The target is a DUF736 domain-containing protein from Alphaproteobacteria.

Its sequence: MPAIGYVTKQSSGGYKGQLKTLTIRVEIDIVPNAAKSAEAQPDFRVLTQGVEIGAGWTRTGETSGRDYVSLSLAAPEFGPRRLYANLGRAAGQDDDETFALIWNPVD

The starting binder, a nanobody: EVQLVESGGGLVQPGGSLRLSCAASGFTSDSYPIAWFRQAPGKEREGVSGIKRSSGRTYYADSVKGRFTISSDNAKNTVYLQMNSLRPEDTAVYYCARDAFPDAIGLKAGPYDYWGKGTLVTVSS

Predicted starting complex, target first:
């Protein structure tokens, strides 16, 4: 599964970095959802340049038992369907503060 | 194309039972969890039950444990929700949905990449 960006964990509990595809290079912020008041609401909001483009959820992997963040992103640049990615380690990552956005292209 | 089609909703008295079906098409992988959600009028959609068909692992919201049972028939690519001891607060539109990621545990509001159109369950005397 290809990486479509890289982010670094922040002391706030969020993540900051870049979305980076063949045609897109933008800063992104994955911020804790401080306004969350119900379980159905996402754990994170995803913004670029102050514009909300998505949401995130903390999930637990069945095989690993570890928590990870899953993202759902929507913008006109992605077409009519949402883009889904997990924050995870990519090949060659040594830093436990740095995460790849790993795209899930499965229909 | 991936499609999920719910059926089996209806009107039932408190204490009664219904069985919902979620017929899946356009994918045969049993590694993607299928979950049931429900949404009552004016309320947030909430997770009810989920199953990872490849492992047989099941999950239930606390409010339905002991009353609802999720199961699957993988040959028919169909997931079932048996609802017993129904209460008025179970009244909602019930949706089935596919988890966007195959390695997931539990019930979360997202991301789910495919949703059915829903089937109405009304529990009323």
């Amino acid at each position: 599964m290809p990486a479509i960006g890289y982010v670094t964990k922040q002391s706030s509990g969020g993540y900051k970095g870049q979305l980076k595809t063949l045609t897109i290079r933008v800063e992104i912020d994955i911020v804790p959802n401080a306004a969350k008041s119900a379980e159905a609401q996402p754990d994170f909001r995803v913004l670029t340049q102050g514009v909300e483009i998505g949401a995130g959820w903390t999930r637990t992997g069945e095989t690993s038992g570890r928590d990870y963040v899953s993202l759902s992103l929507a913008a006109p640049e992605f077409g009519p369907r949402r883009l889904y990615a997990n924050l995870g380690r990519a090949a060659g990552q040594d830093d436990d503060e740095t995460f790849a956005l790993i795209w899930n292209p499965v229909d | 194309e991936v499609q999920l089609v719910e059926s089996g909703g209806g009107l039932v008295q408190p204490g009664g039972s219904l069985r919902l079906s979620c017929a899946a098409s356009g994918f045969t992988s049993d590694s993607y969890p299928i979950a049931w959600f429900r949404q009552a009028p004016g309320k947030e959609r909430e997770g009810v039950s989920g199953i990872k068909r490849s492992s047989g692992r099941t999950y239930y919201a606390d409010s339905v444990k002991g009353r609802f049972t999720i199961s699957s028939d993988n040959a028919k690519n169909t997931v079932y929700l048996q609802m017993n001891s129904l209460r008025p607060e179970d009244t909602a539109v019930y949706y089935c949905a596919r988890d966007a990621f195959p390695d997931a545990i539990g019930l979360k509001a997202g991301p789910y990449d495919y949703w059915g159109k829903g089937t109405l369950v009304t529990v009323s005397s």

The site combines target strands carrying Trp57, Arg59, Tyr68, Ser70, Tyr84 and Asn86 with loops around Ala40, Glu62 and Asp107. Numbering is sequential along each chain, and mutations are always in the binder, whose binding loops are CDR1, CDR2 and CDR3. Every structure, gain and loss described here is estimated by computation rather than measured.

The starting design has no reliable pose, so its contacts are unknown. What happens with tryptophan in place of Tyr32 in CDR1 and aspartate in place of Ala100 in CDR3? The variant ranks lower. It too lacks a dependable pose, leaving no contacts to explain why.

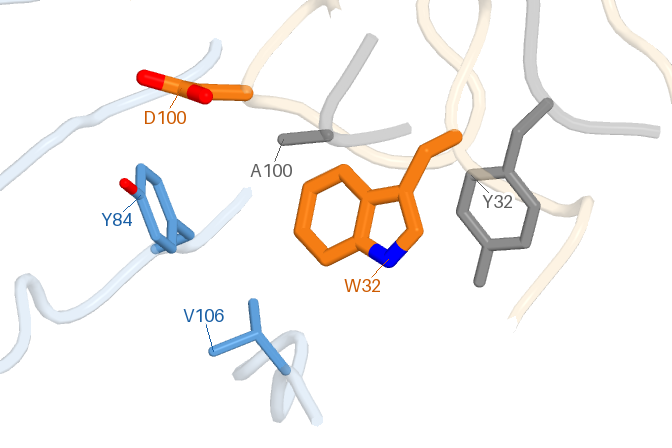
Positions 32 and 100 mutated near target Tyr84 and Val106, with old side chains gray, new ones orange and target residues blue. Each close-up shows one of several predicted models, with close polar atoms joined by dashes; the text follows the consensus of the predictions, so the two can differ.

What about histidine in place of both Arg98 and Tyr114, with arginine in place of Gly110, all in CDR3? Together they are expected to hurt, and the binder's placement stays uncertain.

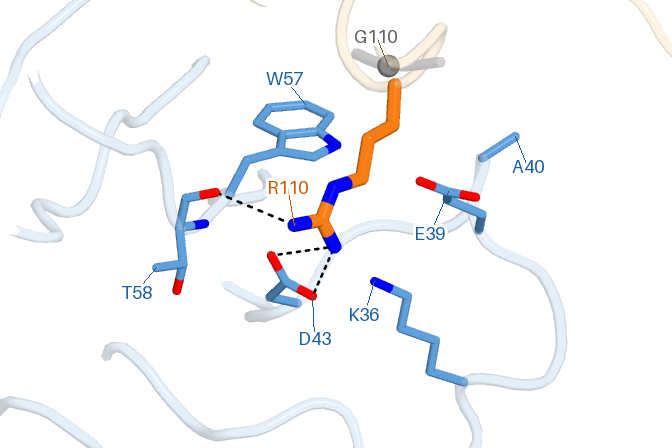
Arginine in place of Gly110, near target Glu39, Asp43 and Trp57.

How does the design fare with tyrosine in place of Lys52 in CDR2 and histidine in place of Leu107 in CDR3? It comes out behind in the prediction, again without an interface to interpret.

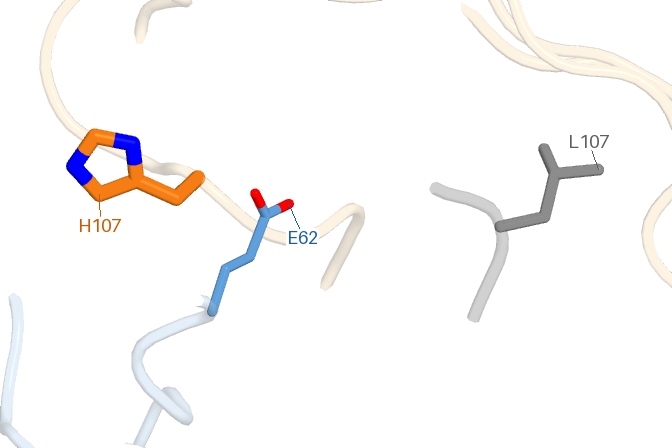
Histidine in place of Leu107, near target Glu62.

Do two aliphatic side chains, valine in place of Tyr32 and leucine in place of CDR3's Ala104, make a difference? They bring a predicted loss, with the pose still unresolved.

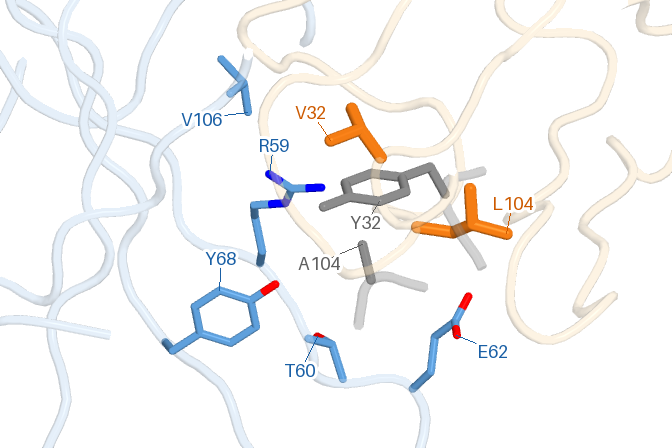
Leucine at 104 and valine at 32, with target Arg59, Tyr68 and Val106.

And isoleucine in place of Ala104, lysine in place of Leu107 and arginine in place of Tyr112? This more positive CDR3 ranks lower, for no visible structural reason, so the starting design is retained.

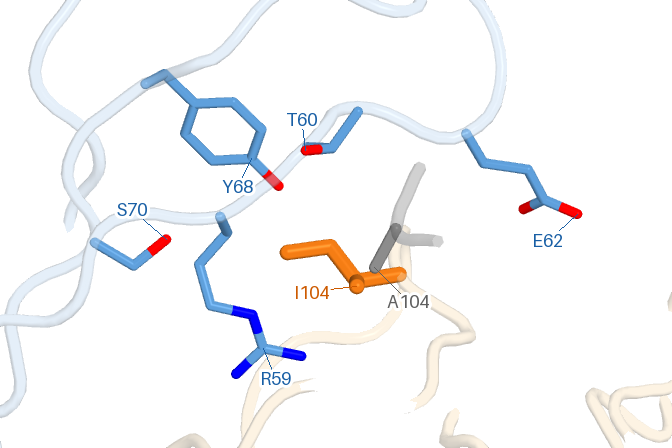
Isoleucine in place of Ala104, near target Arg59, Thr60 and Tyr68.

What does aspartate in place of Phe101 do, exchanging a CDR3 ring for a small acid? The predicted gain is large, making this the best design so far. A credible pose appears, with Asp101 hydrogen-bonding to target Tyr68 and Ser70 and resting against that tyrosine. These hydroxyls probably favor a carboxylate, which accepts hydrogen bonds as phenylalanine cannot.

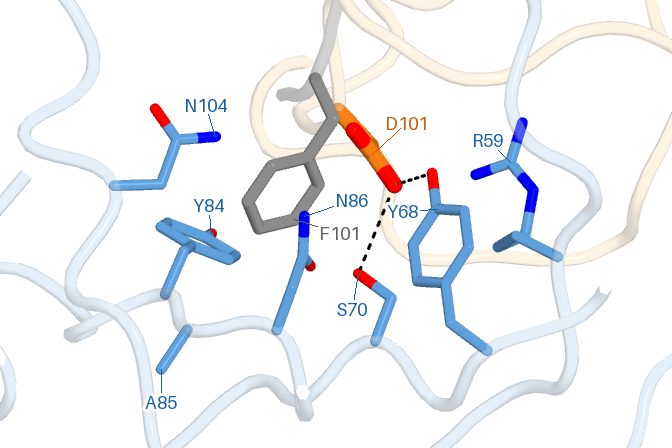
Aspartate in place of Phe101, among target Tyr68, Ser70 and Asn86.

In CDR3, Lys108 now lies against target Arg59, and Ala109 against target Ala40. What follows from alanine in place of Lys108 and proline in place of Ala109? The modelled interface improves, and both are kept. Ala108 still meets Arg59, while Pro109 reaches target Glu39 and Trp57 as well as Ala40. Less repulsion beside the arginine or a stiffer loop could be responsible, but neither mutation is tested alone.

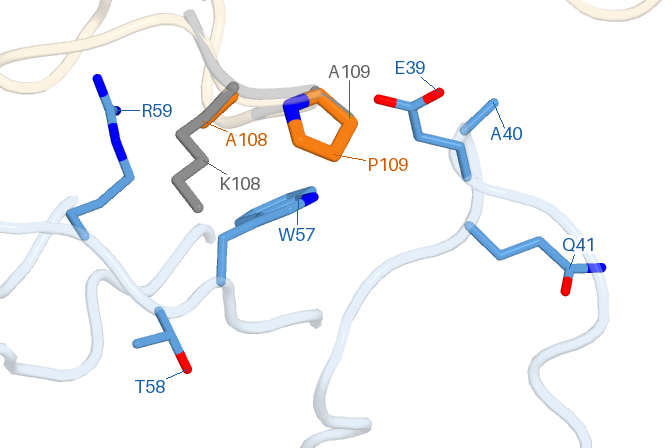
Alanine at 108 and proline at 109, near target Ala40, Trp57 and Arg59.

Ser55 in CDR2 hydrogen-bonds to target Glu62, and Gly106 in CDR3 grazes target Arg59. How do glycine in place of Ser55 and aspartate in place of Gly106 compare? The pair ranks higher and is carried forward. Asp106 lies against target Arg59 and Thr60, forming a salt bridge with the first and a hydrogen bond to the second's backbone. Elsewhere, binder Glu44, Pro102 and Ile105 gain contacts with target Ala40, Asn104 and Gly61, respectively. These additions plausibly outweigh the Glu62 contacts lost at binder positions 55 and 52.

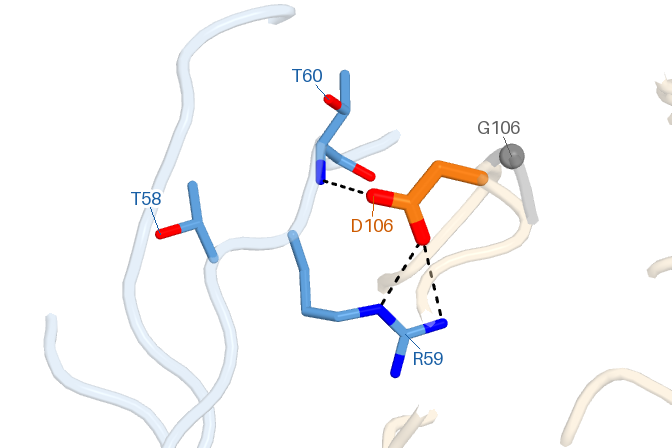
Aspartate in place of Gly106, beside target Arg59 and Thr60.

The backbone of Gly110 hydrogen-bonds to target Arg59, and Pro111 nestles against target Trp57, Ser70 and Tyr84. What comes of tyrosine in place of Gly110 and phenylalanine in place of Pro111? The variant ranks far lower and has no trustworthy pose. Glycine and proline may shape a turn that bulky rings disrupt.

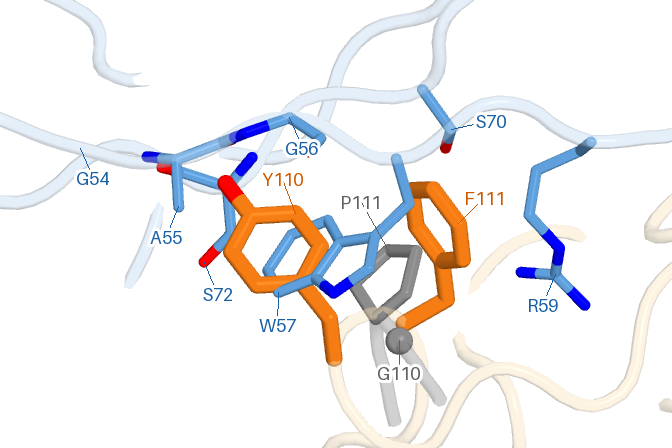
Tyrosine at 110 and phenylalanine at 111, near target Trp57, Arg59 and Ser70.

Asp101 by now hydrogen-bonds to target Tyr68, Ser70 and Asn86. Does the similarly sized asparagine in place of Asp101 matter? The modelled interface deteriorates sharply. Asn101 keeps the bonds to Ser70 and Asn86 but loses Tyr68. Binder Arg98, Pro102 and Ala104 also lose contacts, and binder Asp103 sits near the like-charged target Glu62. The site seems to want the carboxylate itself, beyond mere polarity.

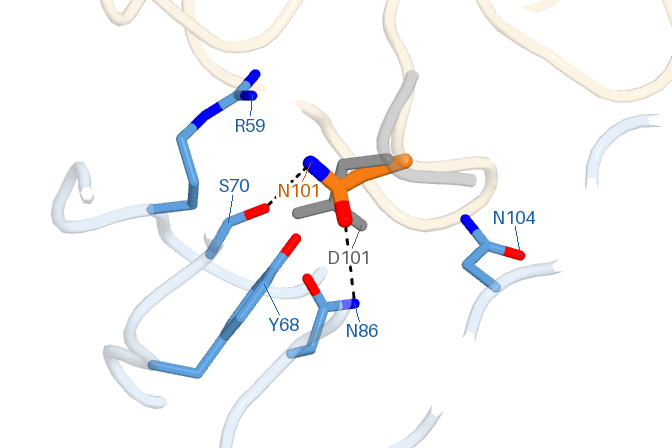
Asparagine in place of Asp101, among target Tyr68, Ser70 and Asn86.

Tyr32 touches target Val106, Arg98 bonds to the backbone of target Asp107, and CDR3's Ile105 runs along target Thr60 to Glu62. What is the effect of asparagine in place of Tyr32, histidine in place of Arg98 and leucine in place of Ile105? The trio comes out ahead in the prediction and becomes the best design so far. Leu105 preserves isoleucine's contacts, including a backbone hydrogen bond with Thr60. Asn32 and His98 make no lasting contact, and binder Ala104 leaves target Arg59. However, binder Thr28 and Tyr114 gain hydrogen bonds to Asp107, so the benefit may be indirect.

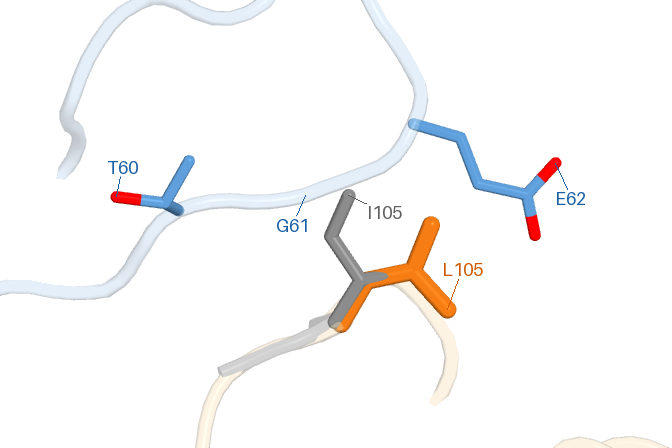
Leucine in place of Ile105, beside target Thr60, Gly61 and Glu62.

With Asp101 bonded to target Tyr68, Ser70 and Asn86, and Leu105 against target Gly61 and Glu62, what about methionine in place of Asp101 and glycine in place of Leu105? The predicted loss is large, and the pose becomes uncertain. Removing the carboxylate is a likely cause, though glycine may also loosen the loop.

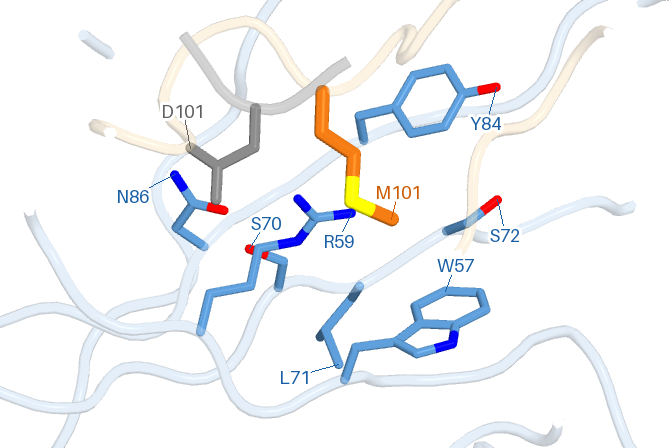
Methionine in place of Asp101, near target Ser70, Tyr84 and Asn86.

Arg57 in CDR2 only brushes target Glu62, while Asp113 in CDR3 leans on target Tyr84. Where do valine in place of Arg57 and tyrosine in place of Asp113 leave the design? Far behind in the prediction, with no clear placement. A ring might crowd Tyr84, but the mutations' effects cannot be separated.

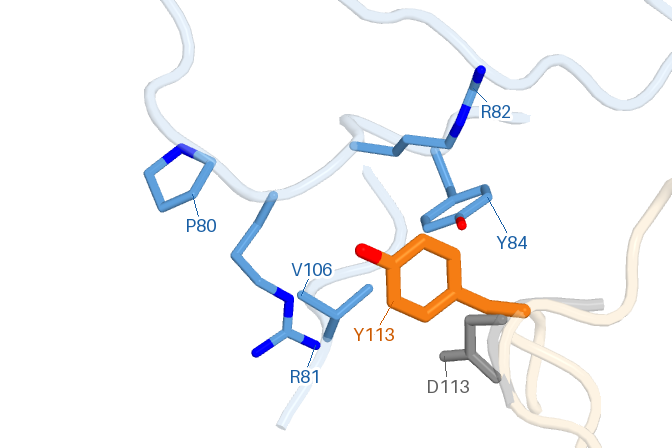
Tyrosine in place of Asp113, near target Arg81, Arg82 and Tyr84.

Tyr114 hydrogen-bonds to the backbone of target Asp107. How does phenylalanine in place of Tyr114 fare? It is expected to hurt greatly, and no reliable pose remains. Only the hydroxyl is removed, which suggests that its bond is an important anchor.

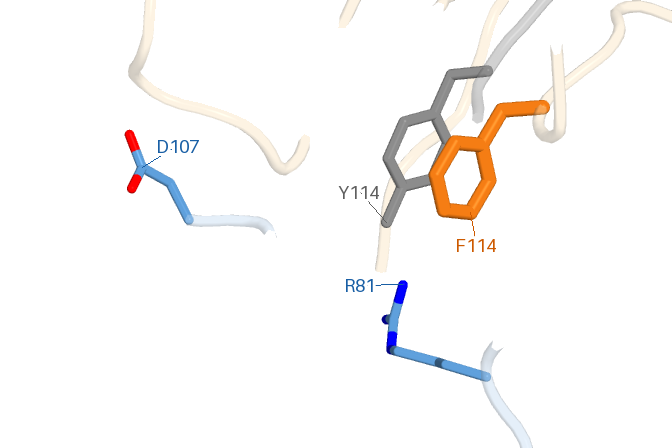
Phenylalanine in place of Tyr114, near target Arg81 and Asp107.

Phe27 in CDR1 skims target Asp107, and Asp103 in CDR3 lightly touches target Gly61, Glu62, Tyr68 and Asn86. What happens with leucine in place of Phe27 and tyrosine in place of Asp103? The variant ranks much lower, its pose unresolved. Such faint contacts do not explain this; either original residue might support its loop's shape.

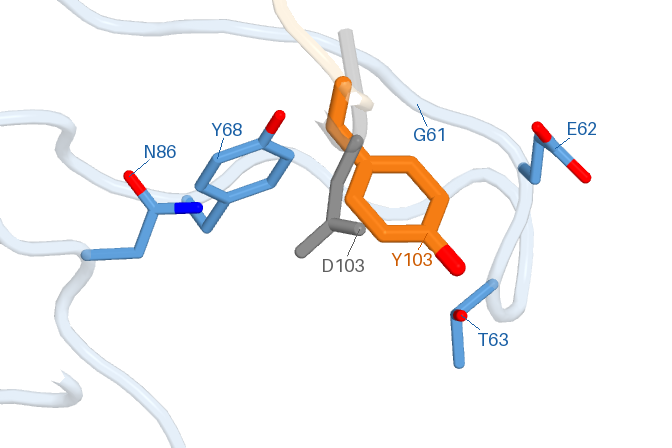
Tyrosine in place of Asp103, near target Glu62, Tyr68 and Asn86.

Ala108 meets target Arg59, and Pro111 sits against target Trp57, Ser70 and Tyr84. What if tyrosine stands in place of each? A large predicted loss follows, without a convincing pose. There may be too little room for aromatic rings here.

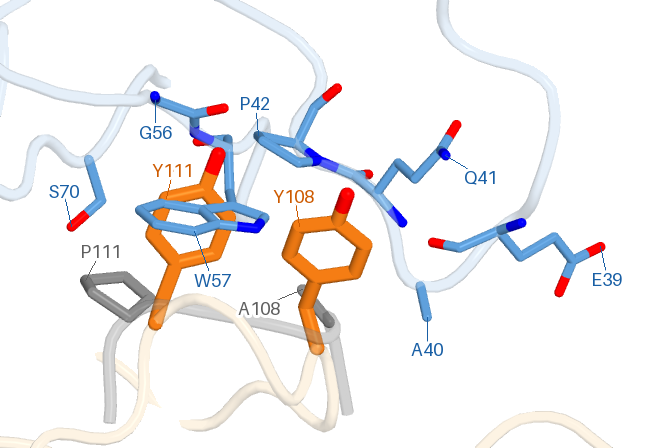
Tyrosines at 108 and 111, near target Ala40, Trp57 and Ser70.

Against that same patch, what does serine in place of Pro111 do alone? It also ranks far lower and leaves the placement uncertain. Bulk therefore cannot explain every loss at this position; proline's rigid, nonpolar ring probably both shapes the loop and fits the target's aromatics.

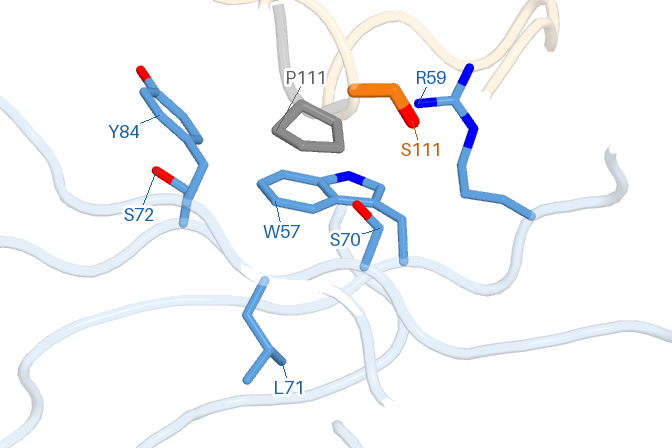
Serine in place of Pro111, near target Trp57, Ser70 and Tyr84.

Thr28 in CDR1 hydrogen-bonds to target Asp107 through both backbone and side chain, while Arg57 grazes target Glu62. What results from tyrosine in place of Thr28 and proline in place of Arg57? The pair comes out far behind in the prediction, with no dependable pose. Tyrosine may be too long to reproduce threonine's bond, or proline may distort CDR2.

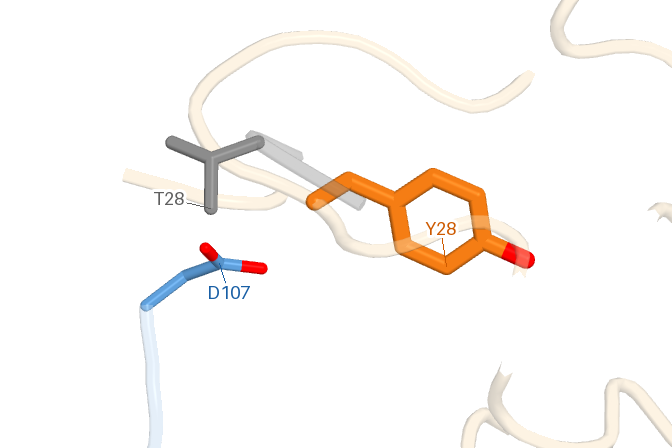
Tyrosine in place of Thr28, beside target Asp107.

The best design overall is thus the variant that adds Asn32, His98 and Leu105 to the earlier Asp101, Ala108, Pro109, Gly55 and Asp106. It ranks far higher than the start and has a confidently modelled interface.

Its sequence: EVQLVESGGGLVQPGGSLRLSCAASGFTSDSNPIAWFRQAPGKEREGVSGIKRSGGRTYYADSVKGRFTISSDNAKNTVYLQMNSLRPEDTAVYYCAHDADPDALDLAPGPYDYWGKGTLVTVSS

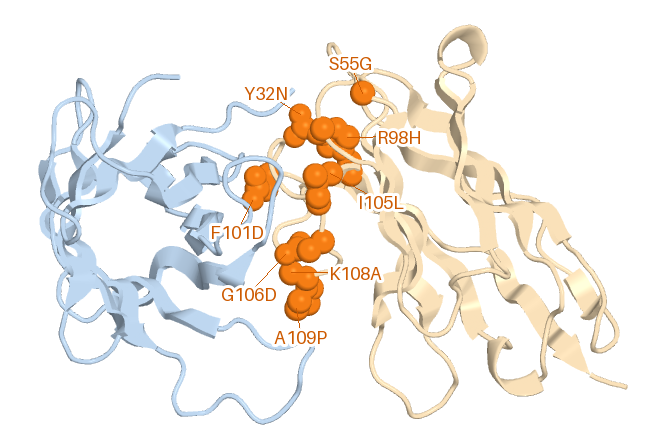
The final complex, with the target pale blue, the binder pale orange and mutated side chains as orange spheres.

For this target, the predictions favor an interface carried mainly by CDR3. The clearest preferences are aspartate at 101 for target Tyr68, Ser70 and Asn86, proline at 111 against target Trp57 and Tyr84, and tyrosine at 114 for the backbone of target Asp107.

With less direct support, they favor surrounding target Arg59 with acids at 99 and 106 and hydrogen bonds from Gly110 and Tyr112, keeping compact residues at 108 and 109, and pairing the backbone of Leu105 with target Thr60. At the edges, binder Thr28 bonds to target Asp107, framework Glu44 bonds to the backbone of target Glu39 and Ala40, and binder Lys52 forms a salt bridge with target Glu62. The predictions argue against neutralizing position 101, replacing Pro111 or removing the hydroxyl of Tyr114 and, on the weaker evidence of combined mutations, against large rings at 28, 103, 108, 110 and 113.